Side-chain replacements in a nanobody against a nucleotide adenylyltransferase

The target was nicotinate (nicotinamide) nucleotide adenylyltransferase from Succinimonas.

Target sequence: MIKLGILGGTFDPFHLGHLLILRESMKALSLDRAVVEPNFIPYYREQPVLSGDERLEICRLSVAGMPGVSVSDREVRRGVYTPTYSLLREIRAAEPDTAPVFIIGMDSFLYLHKWQNGPGIPEAGNLAVLKRPGYILKPETLPPELRAIYEKYRAPDNRVTAHSGQIFFLDTPETDISATRIRNLLRRGDLAEAGKYLAPAALPRIDEILKQRLTRSDSGE

Starting nanobody, numbered sequentially: QVQLQESGGGLVQAGGSLRLSCAASGSTSRIFGMGWYRQAPGKEREQVAGIYRNGITEYADSVKGRFTISRDNDTVYLQMNSLKPEDTAVYYCAALALVSDDSAAEVEYWGQGTQVTVSS

Folding the sequences together gives this model.
Amino acid sequence: MIKLGILGGTFDPFHLGHLLILRESMKALSLDRAVVEPNFIPYYREQPVLSGDERLEICRLSVAGMPGVSVSDREVRRGVYTPTYSLLREIRAAEPDTAPVFIIGMDSFLYLHKWQNGPGIPEAGNLAVLKRPGYILKPETLPPELRAIYEKYRAPDNRVTAHSGQIFFLDTPETDISATRIRNLLRRGDLAEAGKYLAPAALPRIDEILKQRLTRSDSGE
Amino acid sequence: QVQLQESGGGLVQAGGSLRLSCAASGSTSRIFGMGWYRQAPGKEREQVAGIYRNGITEYADSVKGRFTISRDNDTVYLQMNSLKPEDTAVYYCAALALVSDDSAAEVEYWGQGTQVTVSS
Repeated sequence: MIKLGILGGTFDPFHLGHLLILRESMKALSLDRAVVEPNFIPYYREQPVLSGDERLEICRLSVAGMPGVSVSDREVRRGVYTPTYSLLREIRAAEPDTAPVFIIGMDSFLYLHKWQNGPGIPEAGNLAVLKRPGYILKPETLPPELRAIYEKYRAPDNRVTAHSGQIFFLDTPETDISATRIRNLLRRGDLAEAGKYLAPAALPRIDEILKQRLTRSDSGE
Repeated sequence: QVQLQESGGGLVQAGGSLRLSCAASGSTSRIFGMGWYRQAPGKEREQVAGIYRNGITEYADSVKGRFTISRDNDTVYLQMNSLKPEDTAVYYCAALALVSDDSAAEVEYWGQGTQVTVSS
């Protein structure tokens, strides 16, 4: 059984916090592989800094030094958002010997019952829940539906033993890196400060992308 | 915390038209999709139409060619033409949003619903 971590997100841009999450999750669960899954759909109101293809490229540069980590272009290439429930089912259908582990923060777990097909997600795959600053799990205070999910699927240890039905609560380092803050720095041209939070291998390409936009905007092309 | 407010439901004769609207308010910056669902008595809730930022739309087969979804910022509209008695249902607005930039967790927000009744 191949243990596959899945890290989904917008990744505009991918940052060092994402690298930490991947490294710590793969170690804690003894994952064989992990895939970075950039989503397609930008927010209605906020303009992205990076295009879909640019986000893919920056993700690939950022994880190039991590054995067993790849970047999927499936959502960007489709041009349609794939709900987590559907994504897990697709992976299991395509890779029957693979046990997927979808990696999320505590902030996301606390809303799991409100996700699209949220109660069904633990039957479609496994979950790994990481600590986030300001988000504390207190089982006795969970809404009843979420508490039922927690009690049914919580794993007693960090051993991935099934293709689905396990929720792992990991004791991993917390990170306070924000893609929103990085985007604001990049929009202001402050790559020196933004670069402190980005993979060094990605910096030259991010710098090039930003310069290309300024050149096109100035020329009116 | 997204709140959805529907309007435009009501009673109409078969062959008639209605326009539903749904305004999103609150923490709307992470919304990436909105749409309409309906539930007739004794049936399961079904998607009617959806729209994403890039203009991609989705429609149930039963409403293609009769219903049109559109969007203006955080407000979506459903133009319903050539209405049939089987379109009678409570229509719910829904919004999909990510919890944070560092999450692929898509949360569904729901409106209270608006009744559409099509008389023969």

All structures, and all gains, losses and ties in binding, were computational estimates rather than measurements.

Round 1 made V99L and S103M in CDR3, and the pair looked like an upgrade in predicted binding. S103 had hydrogen-bonded to target S108, whereas M103 packed against the target's L7 and I104. L99 kept only target Y111 of valine's three partners. Methionine's reach into a hydrophobic patch was a plausible source of the gain, though neither replacement was tested alone. This design became the parent.

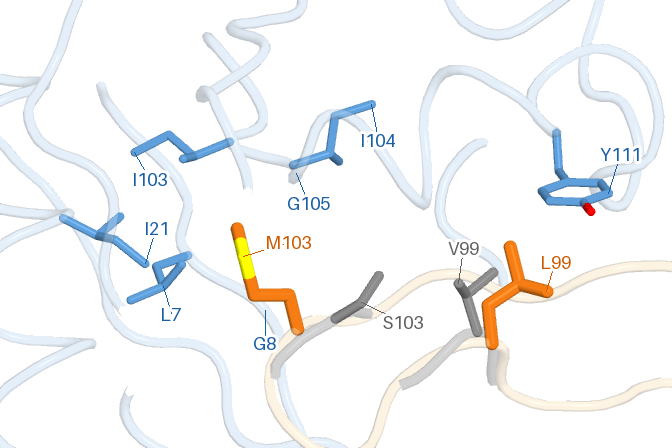
S103M and V99L near target L7, I104 and Y111, with old side chains gray, new ones orange and target residues blue. Each close-up shows one of several predicted models, with close polar atoms joined by dashes; the discussion ignores those that don't recur across predictions.

In round 2, D102E in CDR3 was predicted to outperform the parent. Aspartate had hydrogen-bonded to target H15 and the A179 backbone, and through its own backbone to H18. Glutamate kept these bonds, added another to H18, and packed against S178 and A179. Its extra methylene probably let the carboxylate reach both histidines. E102 was carried forward.

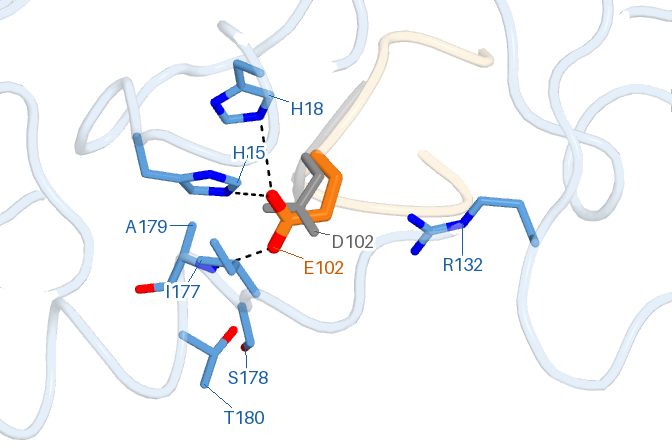
D102E with target H15, H18, S178 and A179.

With A105E in CDR3, round 3 likely weakened engagement with the target. Alanine had rested against target W115. Glutamate kept that contact and gained a hydrogen bond to target S108, but brought its charge close to target D107. Repulsion may have outweighed the new bond, and A105 stayed.

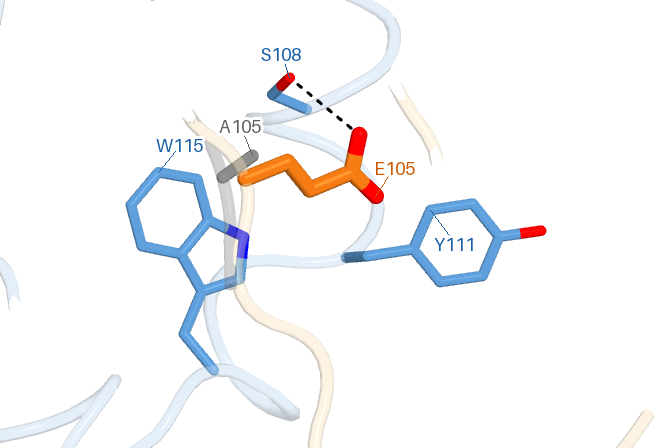
A105E with target S108, Y111 and W115.

Round 4 tried E108W in CDR3, a predicted downgrade. Both residues made a backbone hydrogen bond with target K114 and packed against Q116. Tryptophan added packing on target W115 but lost glutamate's hydrogen bond to Q116, which suggested that the polar contact was worth more than added bulk.

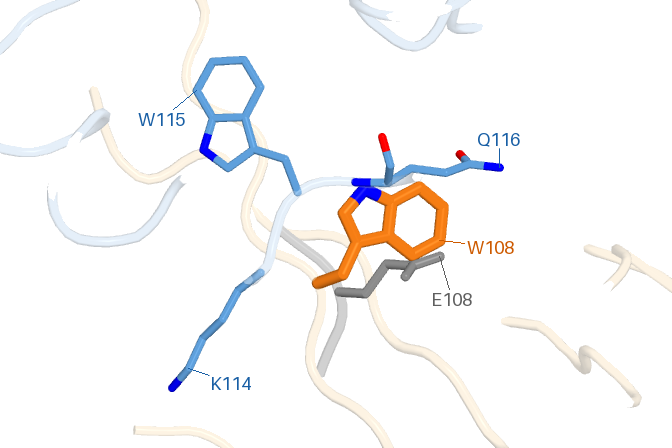
E108W with target K114, W115 and Q116.

Round 5 combined G33A in CDR1 with I51V in CDR2 and roughly matched the parent in predicted binding. G33 had grazed target Y44, and the I51 backbone had hydrogen-bonded to it. Neither new residue held a steady contact, but binder R30 and D101 picked up Y44, perhaps compensating. The parent was retained.

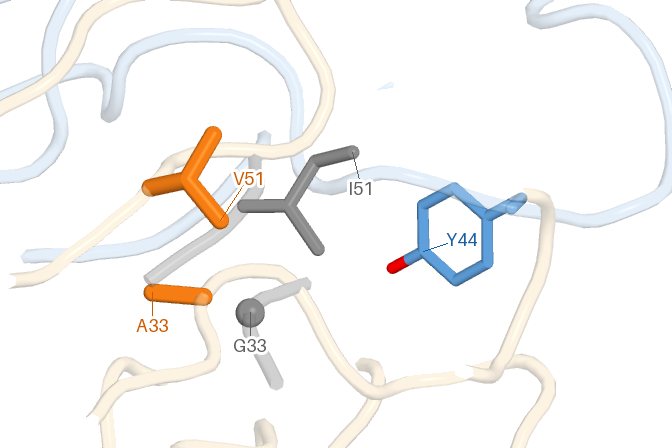
G33A and I51V with target Y44.

After L96N and E106W in CDR3, round 6 showed a steep fall in predicted engagement. L96 had packed against target Q116, while E106 had hydrogen-bonded to Y81, T84 and the Q116 backbone. The variant could not be placed reliably on the target, so its contacts were unknown. Disruption of the glutamate's network was a reasonable but unproven explanation.

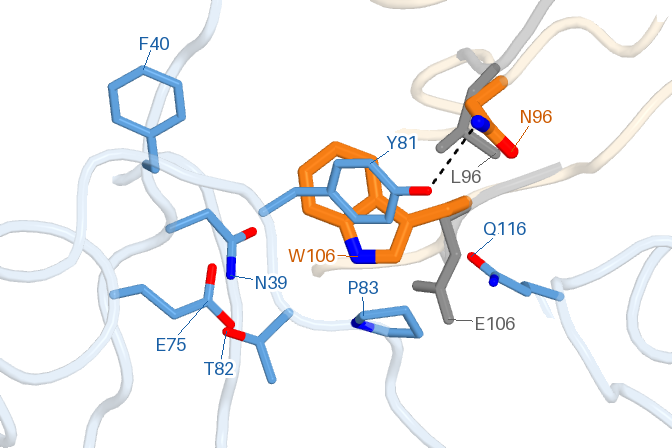
L96N and E106W with target Y81, P83 and Q116.

Round 7 tested E108G, which also looked like a downgrade in the model. Glycine only brushed target K114 and W115, giving up the backbone bond to K114 and the hold on Q116. A large replacement and a minimal one had now both lost the Q116 hydrogen bond, strengthening the inference that it mattered.

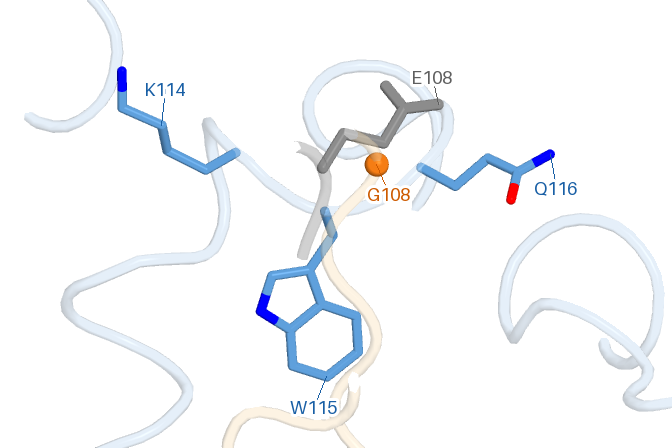
E108G with target K114, W115 and Q116.

In round 8, D101T and E102D in CDR3 were predicted to underperform the parent by a wide margin. D101, although close to the like-charged target E46, had formed a salt bridge with R183 and a hydrogen bond to T180. Neutral threonine made neither. D102 surrendered the contacts gained in round 2, so both replacements probably contributed.

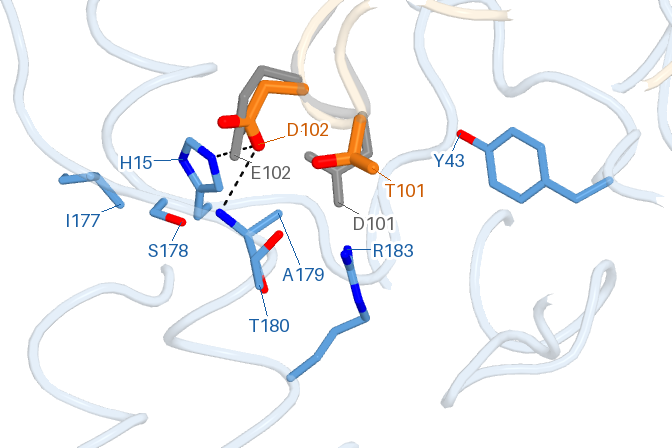
D101T and E102D with target H15, A179, T180 and R183.

With L98T and A104S in CDR3, round 9 likely strengthened engagement. T98 kept leucine's contact with target Y43 but lost Y81. S104 preserved alanine's backbone bond with target G8, added hydrogen bonds to N39 and the G8 and G9 backbones, and traded packing on target Y81 for F102. A small hydroxyl seemed well suited to this glycine-rich strand, although its effect was not isolated. Both replacements entered the parent.

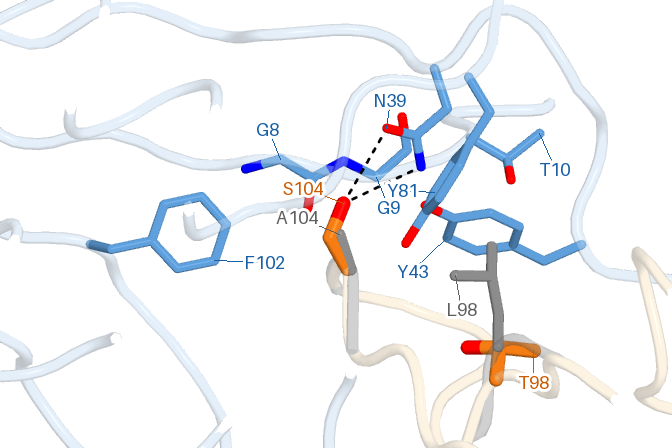
A104S and L98T with target G8, G9, N39, Y43 and F102.

Round 10 paired T28I in CDR1 with E108W and gave a predicted downgrade. Position 28 only skimmed target R45 with either side chain. W108 again exchanged the hydrogen bond to target Q116 for packing on W115, and binder E106 lost its backbone bond to Q116. Given round 4, tryptophan was the likelier cause.

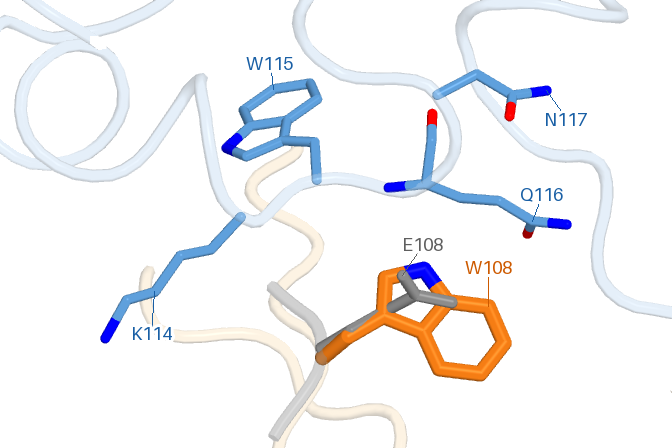
E108W with target K114, W115 and Q116.

In round 11, E58K in CDR2 together with E108W fell short of the parent in predicted binding. Position 58 had no lasting target contact before or after the charge reversal. W108 once more lacked the hydrogen bond to target Q116, so the result said little about lysine itself.

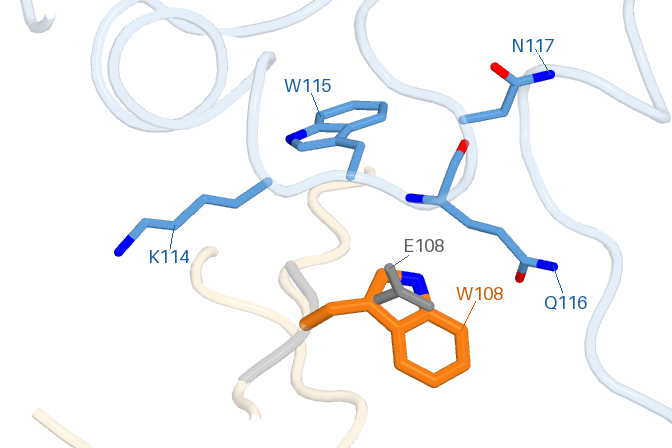
E108W beside target K114, W115, Q116 and N117.

With L99V and E106Y, round 12 sharply reduced predicted engagement. V99 kept target Y111 and added S108. Y106 hydrogen-bonded to target N39 and Y43 and still packed against Y81, but lost glutamate's bonds to Y81, T84 and Q116. As in round 6, an aromatic residue seemed a poor substitute for this carboxylate, though a second replacement again clouded the comparison.

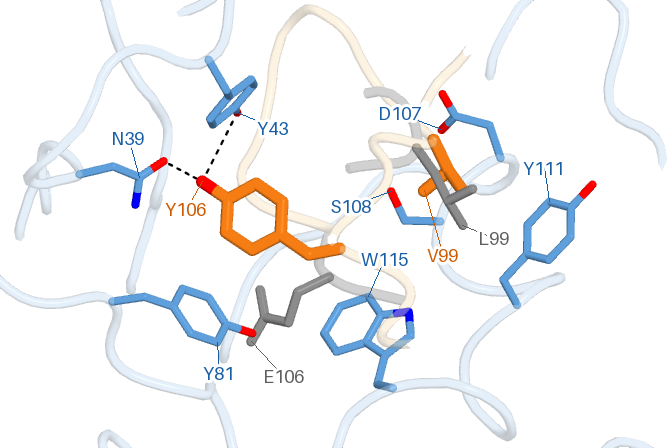
E106Y and L99V with target N39, Y43, Y81, S108 and Y111.

Round 13 introduced R53K in CDR2 and M103F in CDR3, and looked like a downgrade in the model. R53 had packed against target Y44 and R45 despite the latter's like charge, whereas lysine hardly reached Y44. F103 kept target L7, I21 and I104, lost I103, and added G105, L130 and R132. Neighboring binder S104 lost a bond to the target G8 backbone. Either the rigid ring or the lost arginine packing could have been responsible.

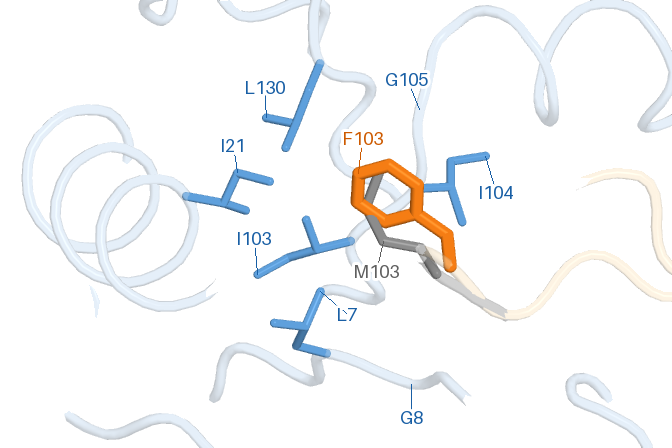
M103F with target L7, G8, I21, I103, I104 and L130.

In round 14, Y52K in CDR2 and L99E were predicted to underperform the parent greatly. Y52 had packed against target I41 and Y81, and L99 against Y111. Neither charged replacement kept a steady contact, consistent with both surfaces preferring hydrophobic partners.

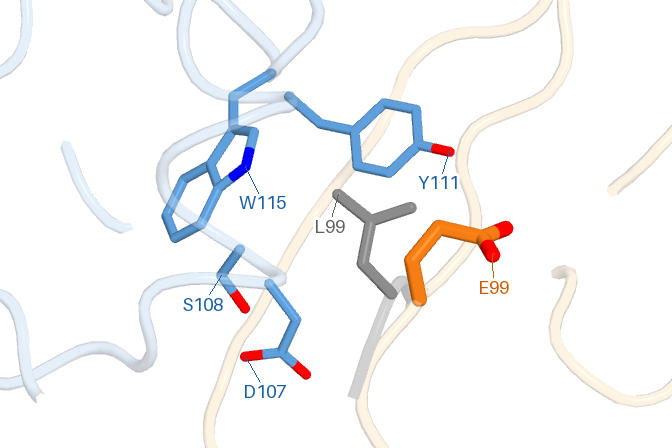
L99E with target D107, S108, Y111 and W115.

The best design was therefore that of round 9, carrying L98T, V99L, D102E, S103M and A104S. Its predicted binding was far better than that of the start, and its interface was modelled with moderate confidence.

Final nanobody: QVQLQESGGGLVQAGGSLRLSCAASGSTSRIFGMGWYRQAPGKEREQVAGIYRNGITEYADSVKGRFTISRDNDTVYLQMNSLKPEDTAVYYCAALATLSDEMSAEVEYWGQGTQVTVSS

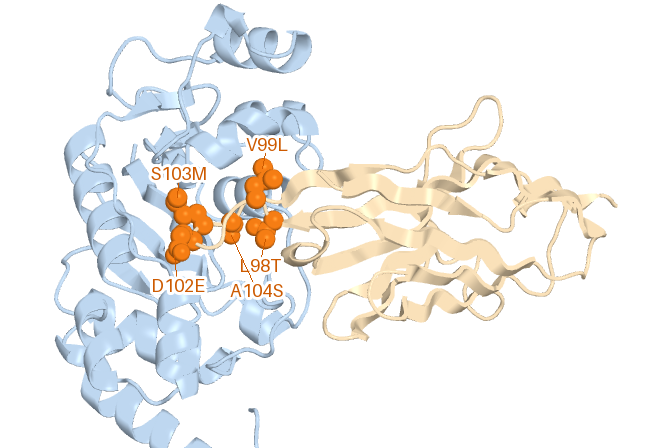
The final complex, with the target pale blue, the binder pale orange and side chains that differ from the start as orange spheres.

The predictions favored an interface carried mainly by CDR3. Glutamate suited binder position 102, reaching target H15 and H18, as well as 106, bonding to Y81 and T84, and 108, bonding to Q116. Mostly on the evidence of paired replacements, they also favored aspartate at 101 near target T180 and R183, a flexible hydrophobic chain at 103 against L7, I21 and I104, and a small hydroxyl at 104 beside G8, G9 and N39. Binder Y52 and L99 supplied hydrophobic packing on target I41, Y81 and Y111. The predictions argued against an acid at binder position 105 near target D107, charges at 52 and 99 together, and aromatic bulk at 106 or 108 where it displaced hydrogen bonds.